How does a small protein grip a surface where charged, polar and greasy side chains lie side by side? That is the problem posed by this site on an integron-associated effector binding protein domain-containing protein from Bacillales. Covering its nonpolar groups can also strip water from their polar neighbours.

Target sequence: MSEQNVVNIENLWTTRTERLGNRLLIGVQNQLPQSYEEEQQLFATLEARRSEIQNLTMDNNTYMVIHDDGSRMTVARLVSRVSDVPAGMVSLALPEEEYAVFRFEEKYICTFWQYFCDHEHHQKYGINTVKARFETFNDTLQPNGITEIYYPKE

The starting minibinder, 89 residues long: MKIKKSKTLAVLVVKTKDGYKFQLPFETGENYGKIYTAKTLEEVIEIIKEKAKNAKPYPHSSGFSGKSVRPLDDDEDKNLEEIEIEFED

Computed backbone of the complex, before any changes:
Amino acid sequence: MSEQNVVNIENLWTTRTERLGNRLLIGVQNQLPQSYEEEQQLFATLEARRSEIQNLTMDNNTYMVIHDDGSRMTVARLVSRVSDVPAGMVSLALPEEEYAVFRFEEKYICTFWQYFCDHEHHQKYGINTVKARFETFNDTLQPNGITEIYYPKE
Amino acid sequence: MKIKKSKTLAVLVVKTKDGYKFQLPFETGENYGKIYTAKTLEEVIEIIKEKAKNAKPYPHSSGFSGKSVRPLDDDEDKNLEEIEIEFED
Repeated sequence: MSEQNVVNIENLWTTRTERLGNRLLIGVQNQLPQSYEEEQQLFATLEARRSEIQNLTMDNNTYMVIHDDGSRMTVARLVSRVSDVPAGMVSLALPEEEYAVFRFEEKYICTFWQYFCDHEHHQKYGINTVKARFETFNDTLQPNGITEIYYPKE
Repeated sequence: MKIKKSKTLAVLVVKTKDGYKFQLPFETGENYGKIYTAKTLEEVIEIIKEKAKNAKPYPHSSGFSGKSVRPLDDDEDKNLEEIEIEFED
């Protein structure tokens, strides 16, 4: 039998505040995925077509953005300006915002979402649920089993 | 790249008057948000391991984000059970 410890769920993550300027993104978009395969298809498509994106910055993050009141997902790369958008891709602009950034081990991601299903918990952290939120993917976070989720603040 | 992967996932388990209740984070579709119950922690772990045998990775963007079920509103203690899920490409 595994050792059982009472957990304070909020101790599973750390939170920091970051203010980010405007972000111009180019990538692929669909309605919110209903399966891992649908989500991975967006990532796979972006990677296969990455070379078509003009004006890529030195930012190596892939941004998984959930927007339109949680109904759409865009998987995208940061660009310095939008010139030509490849056929079948979109541009997305995220305005300057202050974010609560939640950092935690990836194994706790389902617990994170279970906690933030409750509107009172959104209010507790002062986060806005209508504005776009995102997760960043890079060669540092995920190989080390670390997740960072950016929630815009009120 | 063809690499077999495994991940550890944490499952919240709530002790109730009649035993335990929990949700499986890797379930989607019709089983999304389904509440499981068991009388002992050993039974909980057995259910988790059995259901995980054919589990697929769940998406980061789905699960609970657009659809809310909160079965864990009891005041009793919560525990995390960590399970290893192996994914095939």

All structures and outcomes here are computed estimates rather than measurements. Each candidate is built from, and ranked against, the best variant so far, called the working design.

## Candidate 1

Q: Binder Tyr58 rests on target Ile109 and Cys110, binder Phe64 covers target Trp113, Gln114 and Cys117, and binder Asn79 grazes the surface. Are Y58E, F64Y and N79E together an upgrade?

A: No, they are a predicted downgrade, with no reliable bound structure. Making two packing residues more polar may hurt, but the substitutions cannot be judged separately.

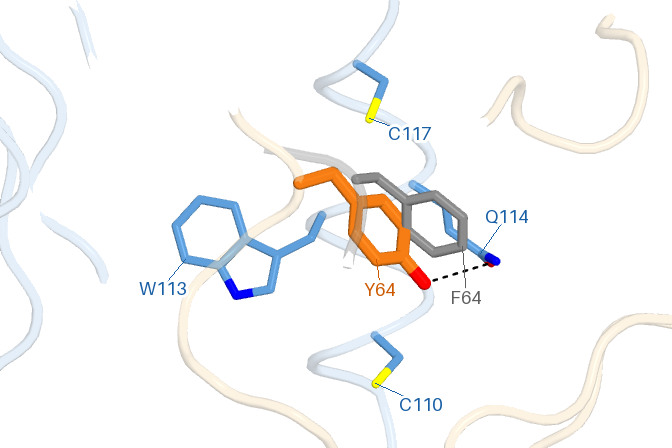
F64Y, with the old side chain gray, the new one orange, and target Trp113, Gln114 and Cys117 blue. Each close-up shows one of several predicted models, with close polar atoms joined by dashes; the text counts only contacts that most of the models share.

## Candidate 2

Q: Ala10, in the binder's first strand, sits against target Tyr108. If my budget covers only improvements, does A10D qualify?

A: It doesn't; predicted binding falls steeply, and the binder's placement becomes uncertain. Aspartate probably pays dearly for burying its charge where a methyl group fits.

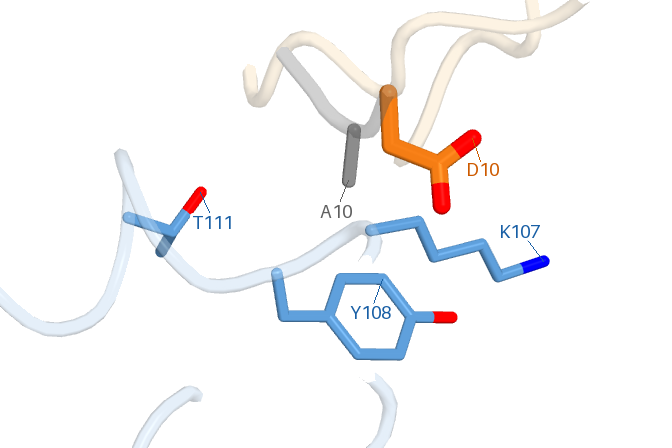
A10D beside target Lys107, Tyr108 and Thr111.

## Candidate 3

Q: Binder Leu9 brushes target Lys107, binder Glu82 forms a salt bridge with it, and binder Asp77 touches target Val6. L9D, D77I and E82Q: keep or toss?

A: Toss; modelled binding worsens, and no clear arrangement emerges. Neutral glutamine cannot form the salt bridge, which is one possible cause.

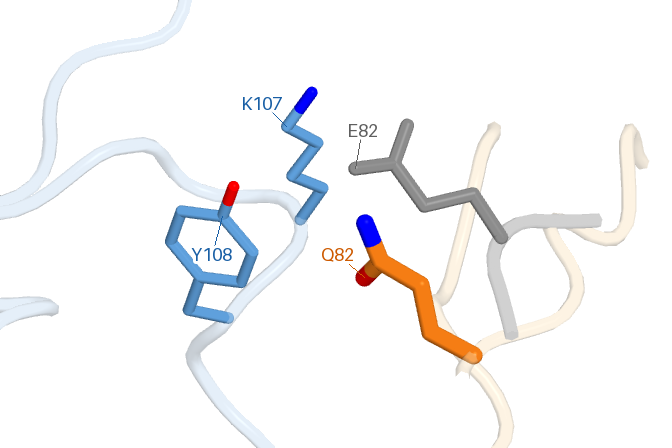
E82Q, laid onto the earlier pose, with target Lys107 and Tyr108.

## Candidate 4

Q: Binder Pro25 meets target Cys110, binder Pro59 meets target Ser35 and Tyr36, and binder Glu82 pairs with target Lys107. Weaker or stronger with P25E, P59R and E82V?

A: Weaker, by prediction, and without a dependable structure. Losing the prolines may loosen their loops, and valine gives up the charge pair.

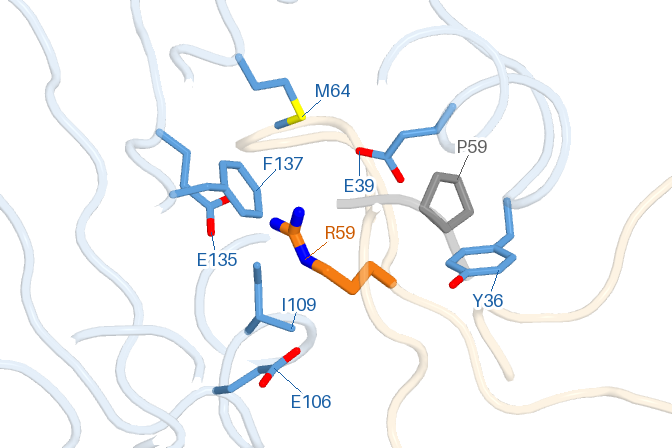
P59R, laid onto the earlier pose, with target Tyr36, Glu39 and Glu106.

## Candidate 5

Q: Binder Lys7 forms a salt bridge with target Glu106, binder Leu41 skims target Met1, and binder Phe64 covers the patch around target Trp113. Is the set K7A, L41F and F64L an upgrade?

A: No, it's a computed downgrade with uncertain geometry. The missing charge or the missing ring at position 64 could be responsible.

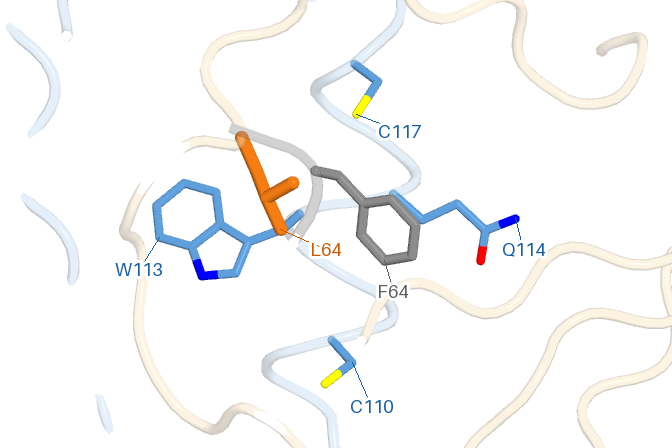
F64L near target Trp113, Gln114 and Cys117.

## Candidate 6

Q: The binder's strand residue Leu12 nestles against target Ile9 and Thr111. I can pay only for better binders, so does L12Y qualify?

A: It doesn't; expected binding goes down. No trustworthy pose shows why, but tyrosine's rigid ring may be too bulky here.

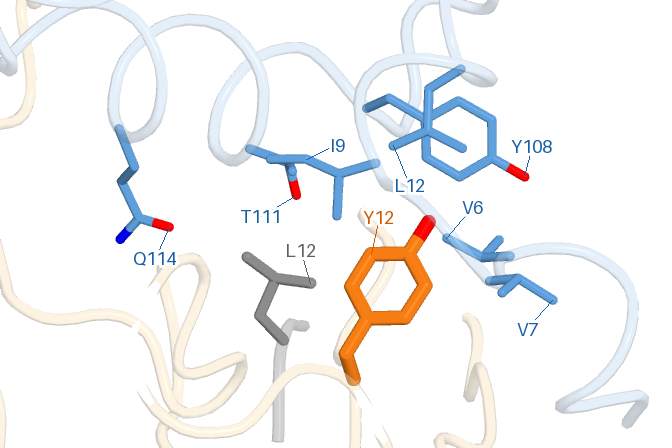
L12Y among target Ile9, Tyr108 and Thr111.

## Candidate 7

Q: Asp73, in a binder loop, has no lasting contact with the target. D73F: keep or toss?

A: Keep; predicted binding improves, and D73F enters the working design. Phe73 lies against target Ile9, plausibly sheltering a greasy surface that aspartate does not suit. The whole binder also shifts, so its Lys5 reaches target Glu39 and Phe43 while its Gln23 loses a hydrogen bond to target Gln114. The gain may therefore extend beyond the ring itself.

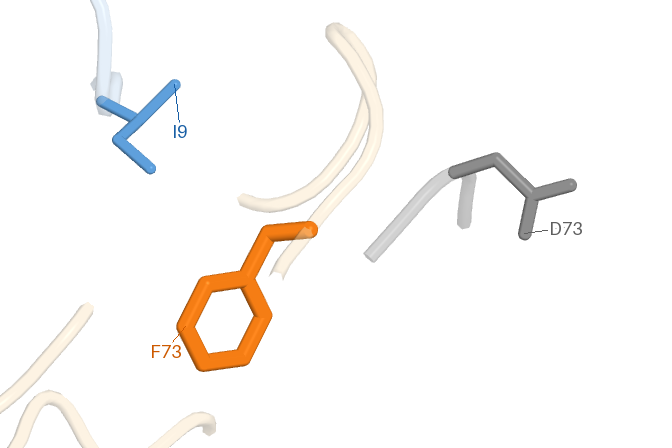
D73F and target Ile9, with the old binder laid onto the new pose.

## Candidate 8

Q: Leu9, in the binder's first strand, now leans on target Cys110. Weaker or stronger with L9Q?

A: Neither, in the prediction, so the working design stands. Gln9 only skims target Lys107 and Ile109, suggesting that the leucine's packing contributes little.

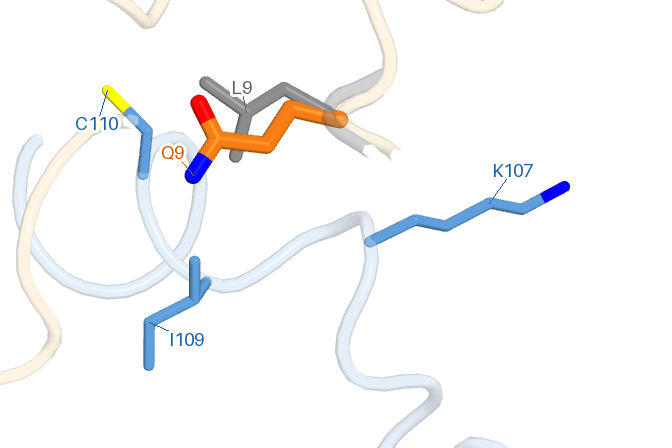
L9Q near target Lys107, Ile109 and Cys110.

## Candidate 9

Q: The binder's loop residue Lys5 pairs with target Glu39, hydrogen-bonds to Gln40 and lies along Phe43 and Phe137. Binder Leu9 touches target Cys110, and binder Ser65 has no regular partner. Are K5M, L9Q and S65Y an upgrade?

A: Yes, a predicted upgrade, and all three carry forward. Met5 fits against target Glu39, Phe43 and Phe137, Gln9 makes only glancing contact, and Tyr65 makes none consistently. Uncharged methionine may suit the two aromatic rings better than lysine does. L9Q alone is neutral, which points toward K5M or S65Y without separating them.

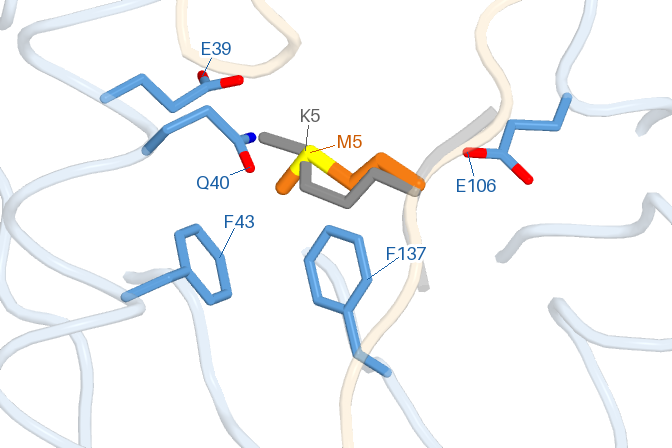
K5M with target Glu39, Gln40, Phe43 and Phe137.

## Candidate 10

Q: His60, in a binder loop, hydrogen-bonds to target Glu106 and Glu135 while tucked against Met64, Ile109 and Phe137. On a budget for improvements only, does H60I qualify?

A: It doesn't; computed binding drops sharply. Ile60 retains backbone hydrogen bonds to target Glu39 and Trp113, and much of the packing. Its side chain cannot bond to the glutamates, however, probably leaving them poorly satisfied.

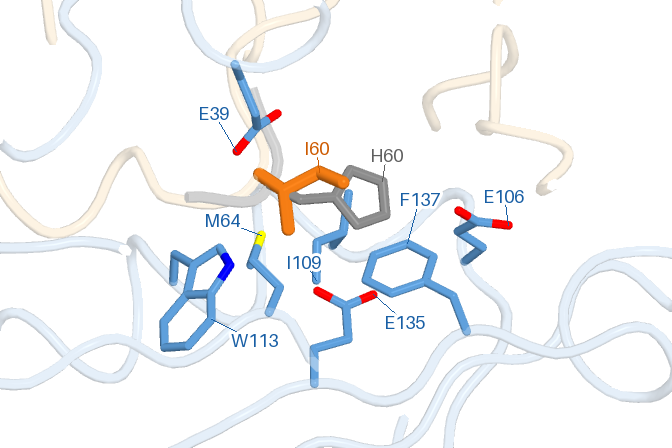
H60I among target Met64, Glu106 and Glu135.

## Candidate 11

Q: H60F places a different ring where binder His60 meets target Glu106 and Glu135. Keep or toss?

A: Toss; predicted binding is far worse. Phe60 preserves the backbone bonds and presses on target Met64, Glu106 and Ile109, but offers no side-chain hydrogen bonds. Histidine's nitrogens seem to matter more than its flat shape.

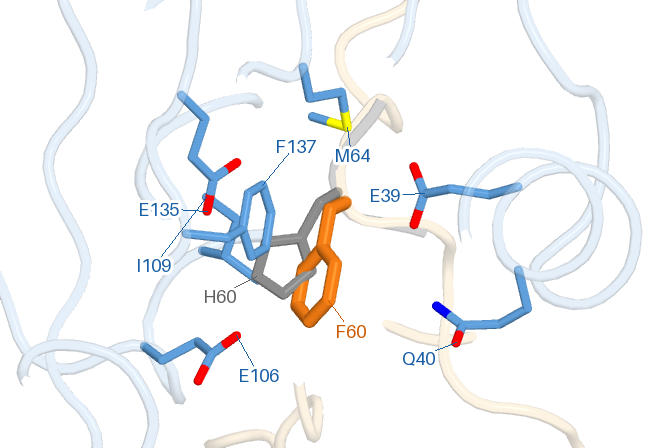
H60F among target Met64, Glu106, Ile109 and Glu135.

## Candidate 12

Q: Binder Leu12 contacts target Ile9 and Thr111. Weaker or stronger with L12Q?

A: Stronger, as modelled, and L12Q joins the working design. Gln12 rests on target Thr111 and hydrogen-bonds to it. The backbones of binder Ala10 and Ser61 also gain bonds to target Thr111 and Arg133, respectively. A better fit around the threonine may explain the gain, though that need not mean polarity is required.

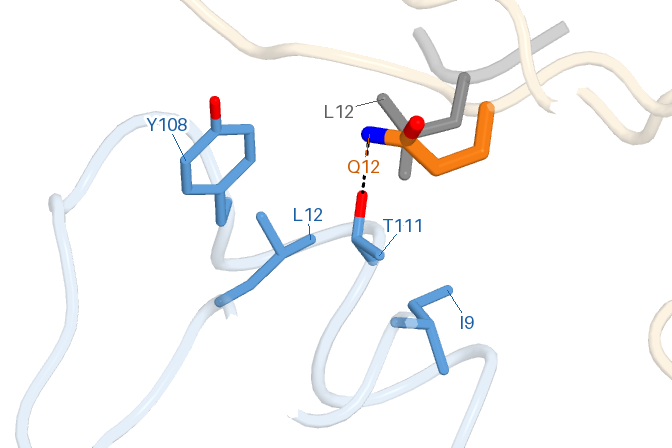
L12Q beside target Ile9, Tyr108 and Thr111.

## Candidate 13

Q: Binder Lys2 has no stable contact, binder Gln9 sits on target Ile109 and Cys110, and binder Gly63 grazes target Trp113 and Arg133. Are K2R, Q9V and G63Y an upgrade?

A: No, a large predicted downgrade. Arg2 stays free, Val9 touches only target Cys110, and Tyr63 reaches target Leu32, while binder Gln12 loses its hydrogen bond. Replacing glycine may strain its loop, though no substitution is isolated.

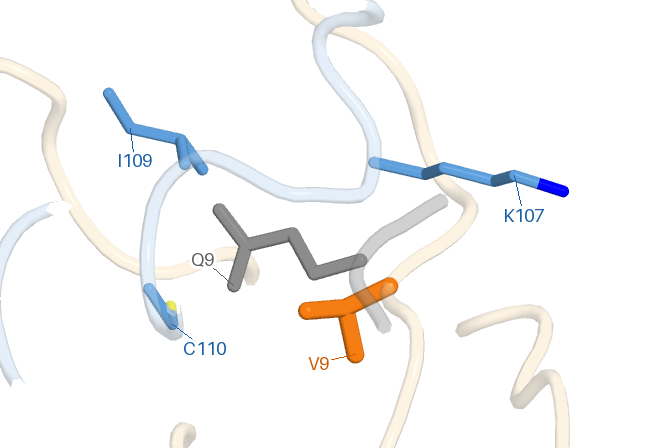
Q9V near target Lys107, Ile109 and Cys110.

## Candidate 14

Q: The binder's loop residue Pro57 lies against target Tyr36. If I fund only gains in binding, does P57Y qualify?

A: It doesn't; expected binding plunges. Tyr57 hardly reaches target Ser35 and Tyr36, the binder shifts, and its Gln12 and Gln23 lose their hydrogen bonds. Proline probably both shapes the loop and fits the target's ring.

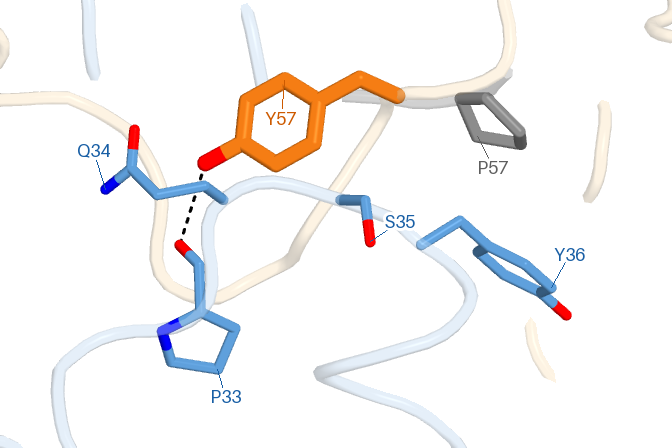
P57Y beside target Ser35 and Tyr36.

## Candidate 15

Q: Binder Lys7 brushes target Tyr36, binder Phe73 covers target Ile9 and Gln114, and binder Glu82 bonds to target Lys107 and Tyr108. K7Q, F73W and E82P: keep or toss?

A: Toss; modelled binding is much worse, with no convincing placement. Proline removes the acid and may disrupt the binder's fourth strand, while tryptophan could crowd its neighbours.

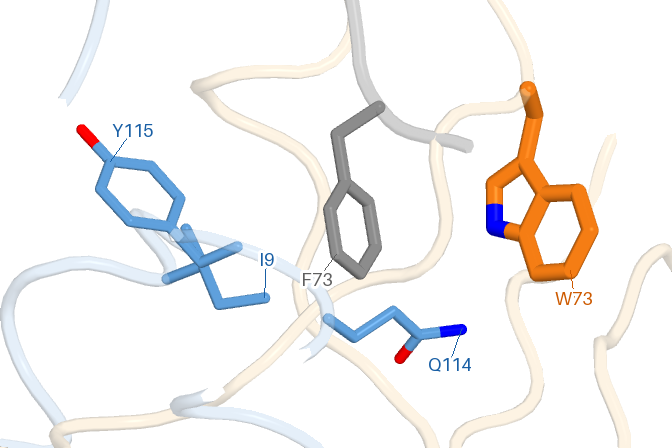
F73W, laid onto the earlier pose, with target Ile9, Gln114 and Tyr115.

## Candidate 16

Q: Binder Gln12 hydrogen-bonds to target Thr111. Weaker or stronger with Q12I?

A: Neither; predicted binding is about level, so glutamine stays. Ile12 loses the bond but packs against the target's Ile9, Leu12, Tyr108 and Thr111. Broader nonpolar contact apparently compensates.

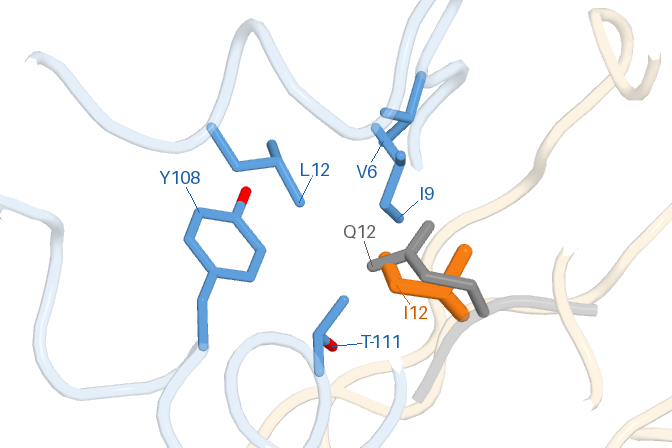
Q12I among target Ile9, Leu12, Tyr108 and Thr111.

## Candidate 17

Q: Binder His60 bonds to target Glu106 and Glu135, and binder Gly63 skims target Trp113 and Arg133. Binder Lys78 touches target Val6 and pairs backbones with Val7. Are H60F, G63K and K78D an upgrade?

A: No, a severe computed downgrade. Phe60 touches target Glu39 and Met64 without any of histidine's hydrogen bonds, Lys63 meets target Gln34, and Asp78 loses the backbone pairing. H60F is very damaging alone, so it could account for much of this.

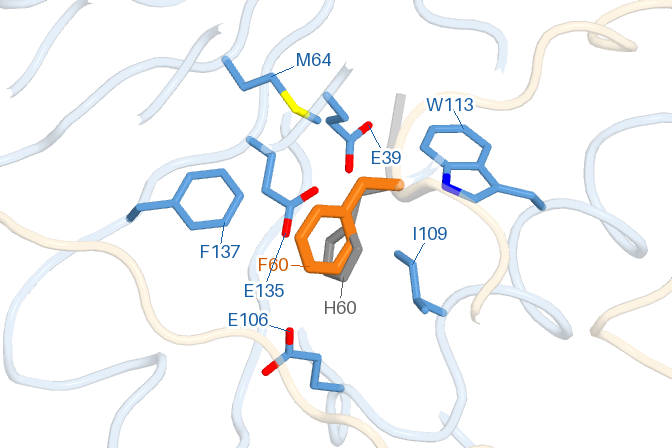
H60F with target Glu39, Met64, Glu106 and Glu135.

## Candidate 18

Q: Asn79, in the binder's fourth strand, just reaches target Asn5. With money only for improvements, does N79T qualify?

A: It doesn't; predicted binding is flat, and asparagine stays. Thr79 merely brushes target Asn5 and Val6, probably too lightly to matter.

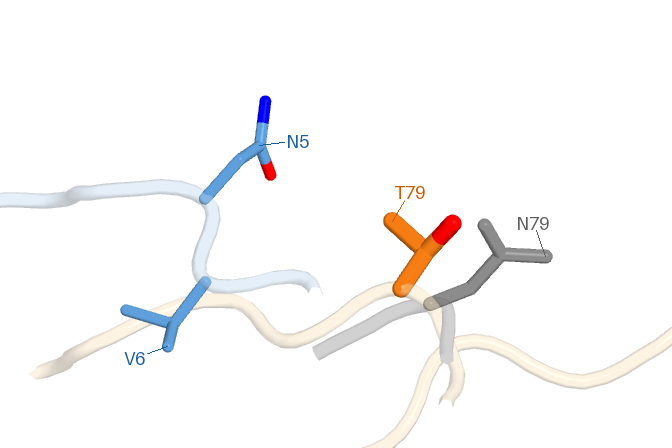
N79T near target Asn5 and Val6.

## What the target wants

The overall best is candidate 12, which carries K5M, L9Q, L12Q, S65Y and D73F. It is predicted to bind far better than the start, with a confidently modelled interface.

Final sequence: MKIKMSKTQAVQVVKTKDGYKFQLPFETGENYGKIYTAKTLEEVIEIIKEKAKNAKPYPHSSGFYGKSVRPLFDDEDKNLEEIEIEFED

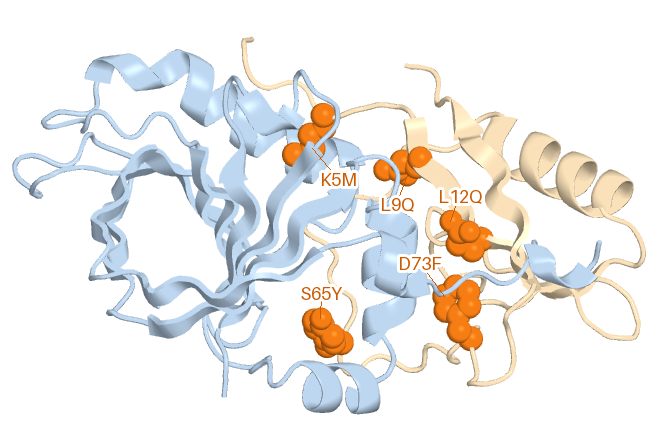
The final complex, with the target pale blue, the binder pale orange and side chains that differ from the start as orange spheres.

The predictions most clearly favor histidine at binder position 60, bonding to target Glu106 and Glu135, proline at 57 against target Tyr36, and alanine at 10 against target Tyr108. They also favor phenylalanine at 73, covering target Ile9. Position 12 does about equally well with glutamine bonding to target Thr111 or isoleucine packing around it.

Other preferences are less certain because they come from combined substitutions. These include methionine at binder position 5 against target Phe43 and Phe137, and glutamate at 82 opposite target Lys107. Binder Tyr65 may help too, since in the final model it lies against target Trp113 and Thr129 and hydrogen-bonds to Tyr151. Binder position 9 tolerates leucine or glutamine, and 79 asparagine or threonine.

The predictions argue against a purely nonpolar side chain at binder position 60, an acid at 10, and tyrosine at 12 or 57. More tentatively, they discourage large replacements for binder Gly63 and the loss of binder Glu82.